# Side-chain preferences of a minibinder against the DNA polymerase III epsilon subunit

The binder covers a largely helical surface on the epsilon subunit of DNA polymerase III from Erwiniaceae, where nonpolar side chains lie alongside charged residues and an acidic loop. Every structure and binding outcome described here comes from computational prediction, not measurement.

Target sequence: MISSVATCRAKKWVEKQMVIIDTETTGLGDDAEIIEVAALRCDGKIMLNTLVKPLKPIPVSATAIHGITNEMIANAPSWPEVIGQLILAAGSDDFLAYNSAFDARLIKQTTYEHYGVISVLFERFHERHCCVMDAYAMYRGIKKGDGYKKHKLIDAAEHEGVVIEGSAHRALSDCLLTLELIKVMAKGDGHE

Starting minibinder, 64 residues: NLEEKLEQAKREFRQYLDDNGVDADKIGKDRRFIAYLIDFMSERKDRYTGVELYLVMDYLYQNV

In silico complex, binder last:
């Protein structure tokens, strides 16, 4: 049963106390930058939660999604001040994220934008992530093409009845929702 | 001055590995090495600014 594979993965993530990362960005494209990052360990410990001052202004369309304004980040630390803390917060295991390929890409391109190069250490960080969205798709087990239907974070939370205080599309709030989905998958009660 | 911090960190990290029974010349740059690097840096993070923290970790990864 494909849902039991997801349950097995979720149990291991909790047992290993792996770290969930979420980012908010100026957009989705190749010129987007991280403007908020959070790291949440699976026991609920907040390892990092910070706004990030981008090189370019936040467009109105991004603010409409996450509520982060140019005034909010005016005095926030820059990405070079944050990336080392993020690497330490994530620890030696793969990091977890909901749609982790996006977060990995944004971390890489934001780092490249500030340094002009990507170090060998950072390549390890960029390549080592586990996608909670992919696991949840297997947990739900709804076939689509050669794989399983993917679910948006907010839709997955609604389906599982997860309620978290705070604003959707803010980094820590999305980490907390992701953690609750991991816990749901780890129980394994909802599917056959 | 940054160069001096980097060389001191390199000496200390080599000693840290030795203190843990790890031969720096034989350990690969795998998950175990990263775990030692993370532990070493986490214990000493107050010595560094945020910018320095990334640079020191990268230097140690490259040169140890």
């Amino acid at each position: 049963m494909i849902s039991s594979v997801a349950t097995c993965r979720a149990k291991k993530w909790v047992e290993k106390q792996m770290v969930i990362i979420d980012t908010e960005t100026t957009g989705l494209g190749d010129d987007a930058e991280i403007i908020e990052v959070a790291a949440l360990r699976c026991d609920g410990k907040i390892m990092l939660n910070t706004l990030v001052k981008p090189l370019k202004p936040i467009p109105v369309s991004a603010t409409a999604i996450h509520g982060i304004t140019n005034e909010m980040i005016a005095n926030a630390p820059s990405w070079p001040e944050v990336i080392g803390q993020l690497i330490l917060a994530a620890g030696s295991d793969d990091f977890l994220a909901y749609n982790s390929a996006f977060d990995a890409r944004l971390i890489k391109q934001t780092t490249y934008e500030h340094y002009g190069v990507i170090s060998v250490l950072f390549e390890r960080f960029h390549e080592r992530h586990c996608c909670v969205m992919d696991a949840y798709a297997m947990y739900r087990g709804i076939k689509k093409g050669d794989g399983y239907k993917k679910h948006k974070l907010i839709d997955a939370a609604e389906h599982e009845g997860v309620v978290i205080e705070g604003s959707a599309h803010r980094a820590l709030s999305d980490c907390l929702l992701t953690l609750e989905l991991i816990k749901v998958m780890a129980k394994g009660d909802g599917h056959e | 001055n940054l160069e001096e911090k980097l060389e001191q960190a390199k000496r200390e990290f080599r000693q840290y590995l030795d203190d843990n029974g790890v031969d720096a010349d034989k350990i690969g740059k795998d998950r175990r090495f990263i775990a030692y690097l993370i532990d070493f840096m986490s214990e000493r993070k107050d010595r560094y600014t945020g910018v320095e923290l990334y640079l020191v970790m990268d230097y140690l990864y490259q040169n140890v």

Binder helices 2 and 3 face the target. Each trial mutates the running best, initially the starting design, and is compared with it. Mutations are carried forward only where stated.

## The nonpolar patch and acidic loop

Trial 1 is I38M+M57V. Binder I38 in helix 2 and M57 in helix 3 both rest on target I87 and L88, with I38 also reaching G91 and M57 reaching G84. Predicted affinity decreases. M38 keeps the isoleucine's contacts, whereas V57 trades the methionine's for target L121. Valine may be too short to cover the patch, although the two mutations are not tested separately.

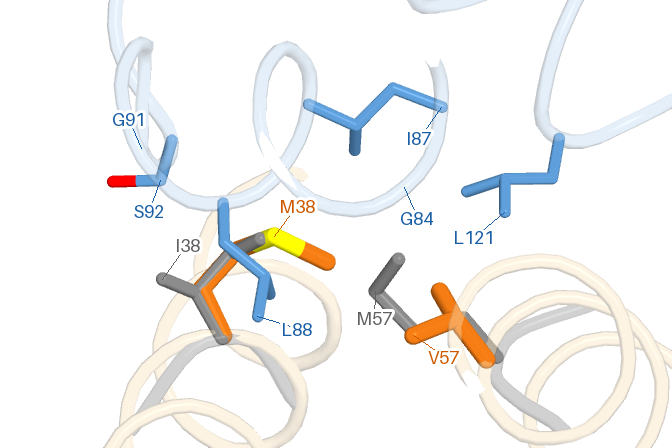
I38M+M57V near target I87, L88 and L121, with old side chains in gray, new ones in orange and target residues in blue. Only one of the repeated predictions is pictured each time, with dashes for its possible hydrogen bonds; the text counts only contacts that most of the models share.

Trial 2, I34K+Q62V, changes a helix 2 isoleucine lying against target S92 and R124, and a helix 3 glutamine with no persistent target contact. The variant ranks lower. K34 only grazes target G91, S92 and F125, and V62 remains unengaged. Lost packing at position 34 is the likely cause, perhaps compounded by placing a positive charge near target R124.

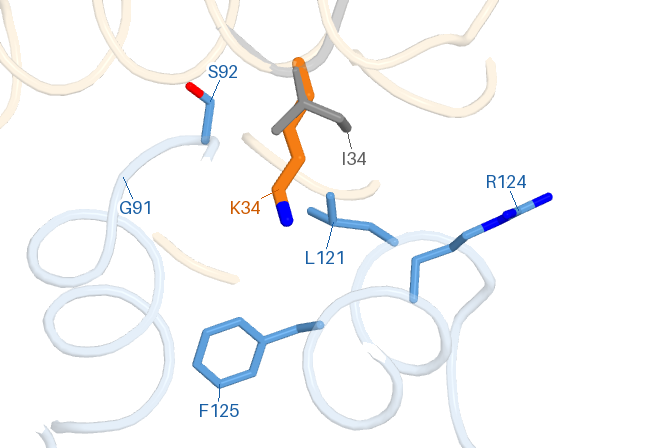
I34K with target G91, S92, R124 and F125.

In trial 3, K45Y+Y54E, the helix 2 lysine initially touches target L88. The helix 3 tyrosine sits against target I83, I87 and Y115 and hydrogen-bonds to S119. This design is expected to be a much weaker binder. Y45 hardly reaches L88, and E54 meets only target I83 and G84. A carboxylate is probably a poor substitute for a ring in such nonpolar surroundings, though K45Y may contribute.

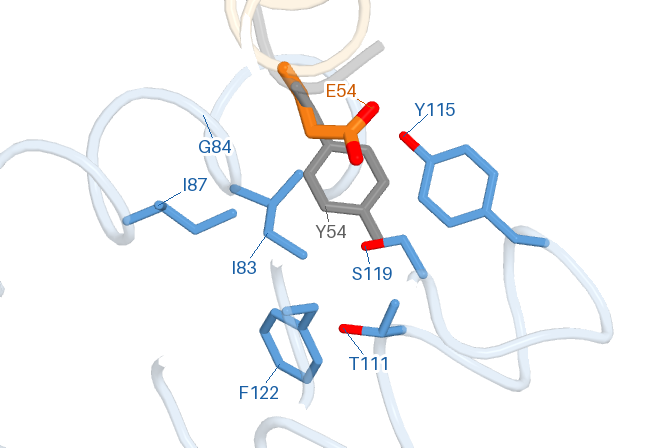
Y54E with target I83, G84, I87, Y115 and S119.

Trial 4 makes R31L+I38V in helix 2. R31 hydrogen-bonds to the target S92 backbone, forms salt bridges with D93 and D94, and lies against the like-charged R128. I38 covers target I87, L88 and G91. The pair is predicted to be harmful. L31 retains only the R128 packing, and V38 only G91, so lost polar bonds, reduced nonpolar coverage or both could be responsible.

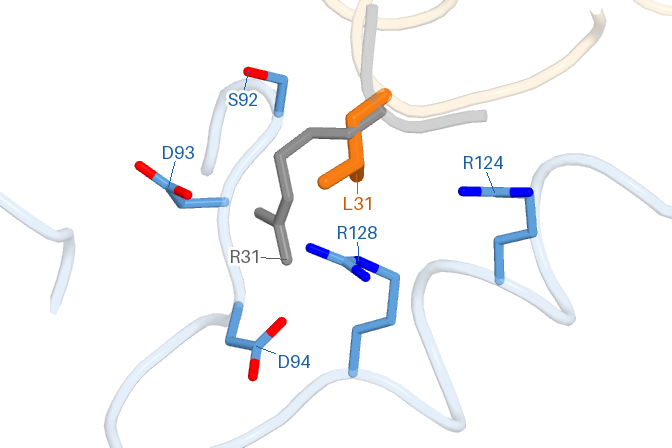
R31L beside target S92, D93, D94 and R128.

Trial 5, R31Q+D58N, replaces the same arginine, at the target's acidic loop and R128, and a helix 3 aspartate that hydrogen-bonds to target S119. Predicted affinity increases, and the variant becomes the running best. Q31 gives up the salt bridges but keeps the S92 backbone bond and adds a hydrogen bond to R128. N58 still bonds to S119, while binder Y54 no longer does. Glutamine plausibly relieves charge repulsion while preserving hydrogen bonding, which leucine cannot do, but D58N may share the credit.

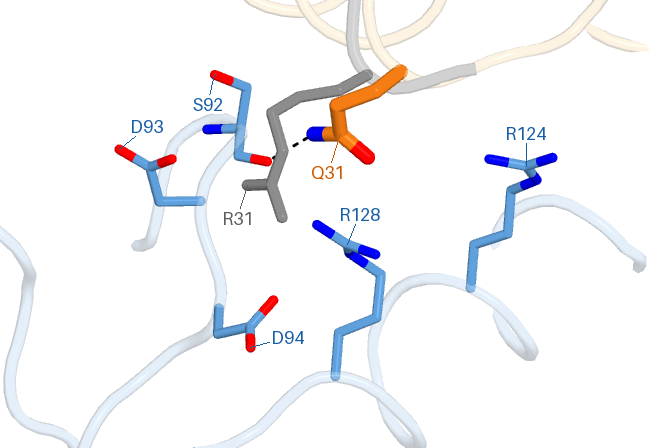
R31Q beside target S92, D93, D94 and R128.

## The site around target I83 and Y115

Trial 6 applies I34D+Y54W. In the running best, I34 touches target R124, and Y54 nestles among target I83, I87, Y115 and F122. A weaker binder is expected. Yet D34 forms salt bridges with target R124 and R128 and touches L121, while W54 keeps the tyrosine's partners and adds target T111. These contacts do not explain the decline.

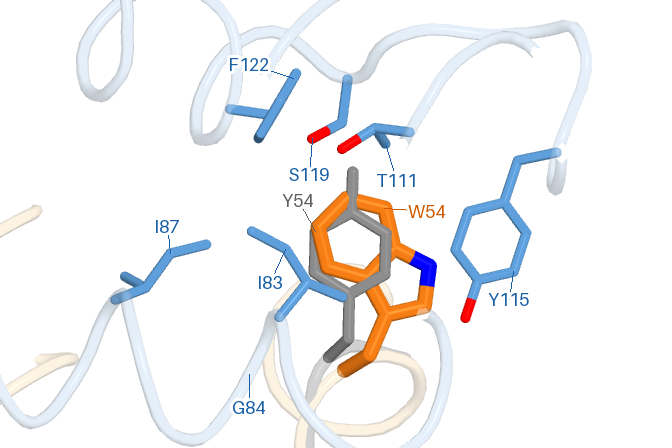
Y54W among target I83, I87, T111, Y115 and F122.

Trial 7, L37I+Y54H, alters a helix 2 leucine that skims target L121, together with the tyrosine spanning target I83, I87, Y115 and F122. The design ranks lower. I37 makes firmer contact with L121. H54 touches I83 and Y115 and hydrogen-bonds to the latter, but loses I87 and F122, suggesting that a smaller, more polar ring fills the site less well.

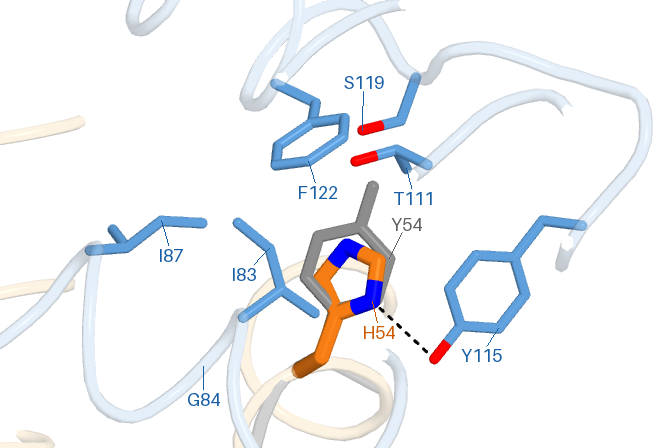
Y54H with target I83, I87, Y115 and F122.

Trial 8 is S42I+Y54V. S42, in helix 2, brushes target L88, and Y54 occupies the site around target I83 and Y115. Predicted affinity falls. I42 settles against L88, but V54 reaches only target F122. Binder I38 and Y61 also lose contact with target L88 and L121, respectively. Removing the ring probably costs more than the added packing returns.

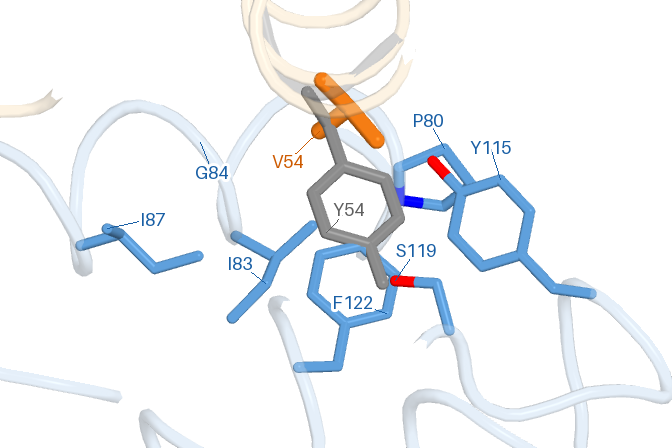
Y54V with target I83, I87, Y115 and F122.

Trial 9, I38L+Y54V, pairs the same tyrosine replacement with a change to the isoleucine over target I87, L88 and G91. This combination is also predicted to be harmful. L38 keeps those contacts and adds target S92, while V54 again holds only F122 and binder M57 loses I87. A decline with two different partner mutations points toward Y54V as a shared cause.

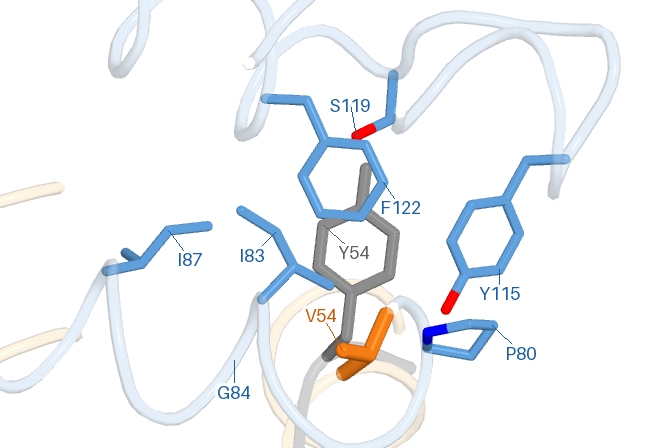
Y54V in the I38L+Y54V variant, near target I83, Y115 and F122.

Trial 10 introduces S42M+Y54D, at the serine bordering target L88 and the tyrosine against target I83, I87, Y115 and F122. Predicted affinity decreases sharply. The binder cannot be placed reliably on the target, so no new contacts can be assigned. The result resembles that with Y54E and suggests that this site tolerates an acid poorly.

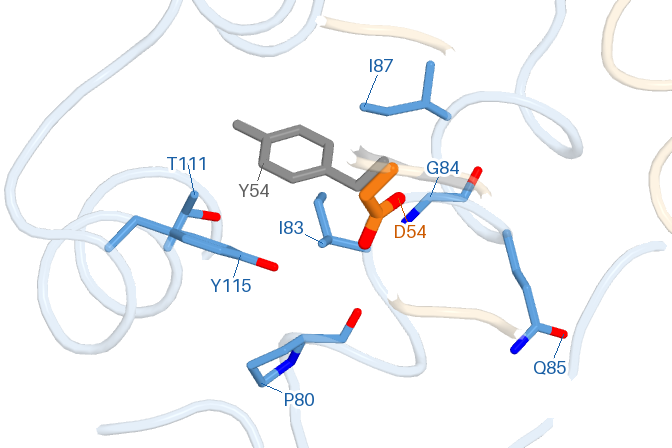
Y54D, superimposed on the earlier design's pose, with target I83, I87 and Y115.

## Along the target helix from P80 to L88

Trial 11, G50R+V51F, changes neighbors in helix 3. G50 makes glancing contact with target P80, E81 and Q85, and V51 rests on P80 and E81. The variant ranks far lower. R50 nonetheless forms a salt bridge with E81 and lies against Q85, and F51 keeps the valine's partners. Binder M41 loses target L88, hinting that the added bulk shifts the binder, but the contacts leave the size of the drop unexplained.

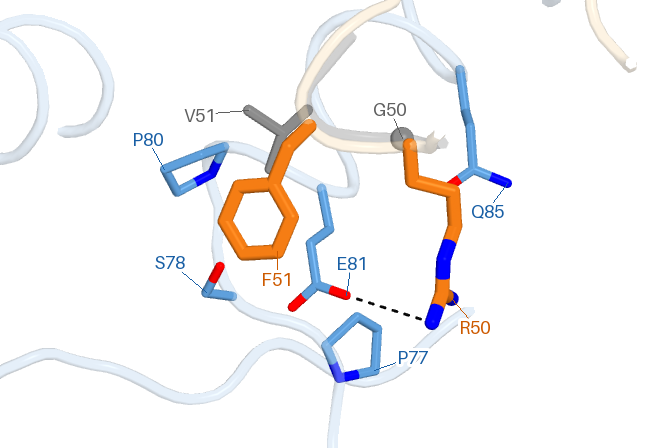
G50R+V51F beside target P80, E81 and Q85.

Trial 12 is K29T+L53Q. The backbone of K29, in a binder loop, hydrogen-bonds to target R124, while L53 in helix 3 covers target G84, Q85 and L88. The pair is predicted to be harmless, ranking about level with the running best, and is not kept. T29 has no lasting target contact, and Q53 retains only L88. The lost interactions appear to matter little.

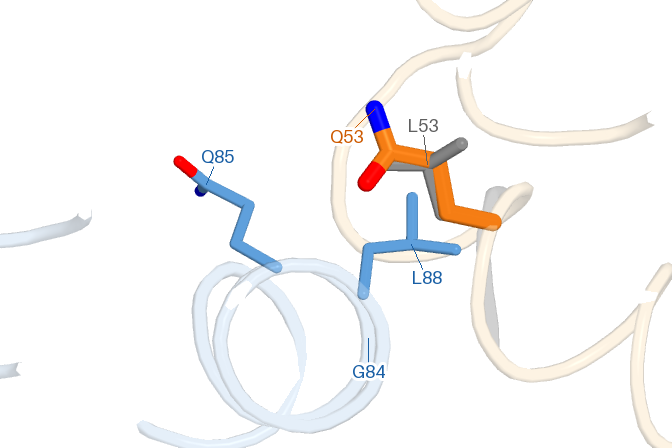
L53Q with target G84, Q85 and L88.

In trial 13, L37V+Y54S, the original leucine lightly touches target L121, and the tyrosine contacts target I83, I87, Y115 and F122. The result is expected to be a weaker binder. V37 remains marginal. S54 hydrogen-bonds to Y115 and touches F122 but loses both isoleucines, so a new hydrogen bond again seems insufficient to replace the tyrosine's packing.

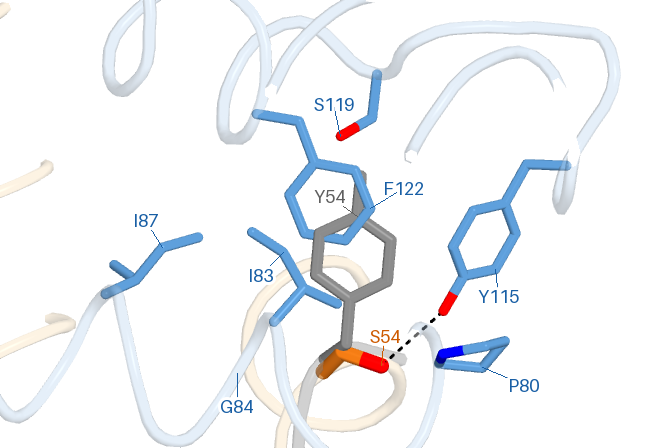
Y54S with target I83, I87, Y115 and F122.

Trial 14, S42N+M57L, replaces the serine grazing target L88 and the methionine over target G84, I87 and L88. The design ranks higher and becomes the running best. N42 lies against L88 and hydrogen-bonds to its backbone, and binder K45 regains contact with L88. L57 gives up G84 and gains target L121, but unlike valine it also keeps I87 and L88. The backbone bond, the leucine's fit or both may account for the gain.

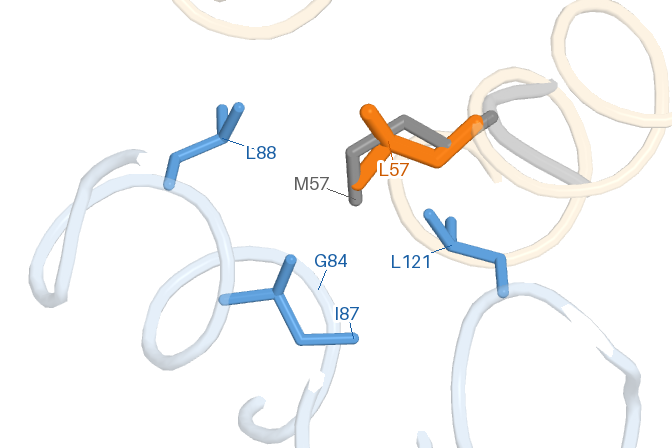
M57L with target G84, I87, L88 and L121.

Trial 15 makes R47Q+V51A. R47, in helix 2, has no sustained target contact, whereas V51 touches target P80 and E81. Predicted affinity is essentially unchanged, and the running best stays. Q47 remains unengaged and A51 keeps only E81, suggesting that the P80 contact contributes little.

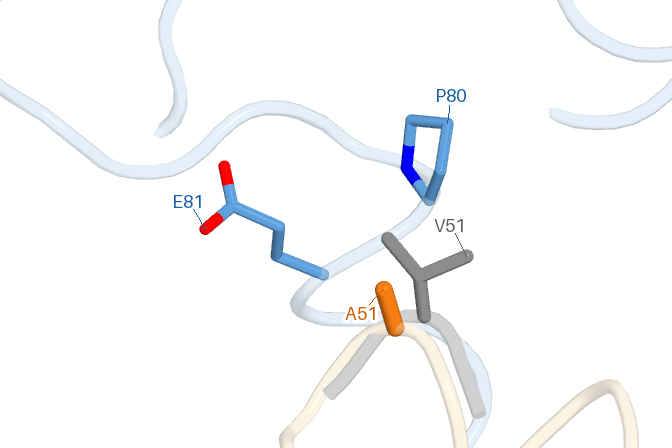
V51A beside target P80 and E81.

## The complete interface

The best design overall carries R31Q+S42N+M57L+D58N. It ranks higher than the starting design, and its interface is predicted with confidence.

Final sequence: NLEEKLEQAKREFRQYLDDNGVDADKIGKDQRFIAYLIDFMNERKDRYTGVELYLVLNYLYQNV

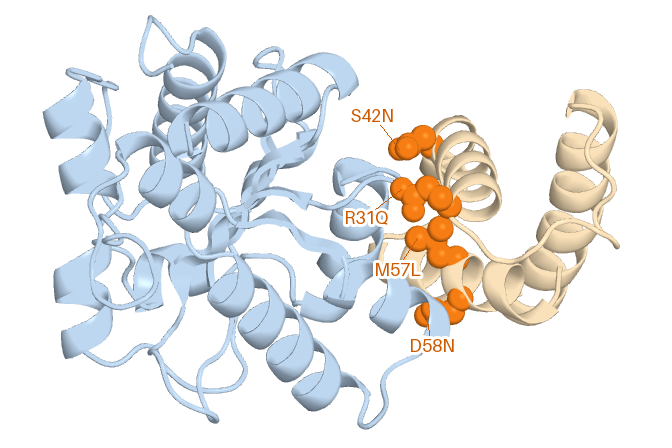
The final complex, with the target in pale blue, the binder in pale orange and side chains that differ from the start as orange spheres.

Because mutations come in pairs throughout, preferences at single positions are inferences. The predictions favor a nonpolar core in which binder I38 and L57 cover target I87 and L88, flanked by binder I34 against target S92 and R124. They most consistently favor tyrosine at binder position 54, against target I83, I87 and Y115. Every variant replacing it ranks lower, even with tryptophan, and those with an acid there rank far lower.

Around this core, the predictions favor neutral amides that form hydrogen bonds: binder Q31 with target D93, R128 and the S92 backbone, N42 with the target L88 backbone, and N58 with target S119. Binder positions 29, 47 and 53 appear tolerant of the polar replacements tried, and position 51 of alanine. The predictions disfavor designs with a charge at binder position 34, leucine at 31, valine at 38 or 57, or bulky side chains at 50 and 51 together, even where new salt bridges form.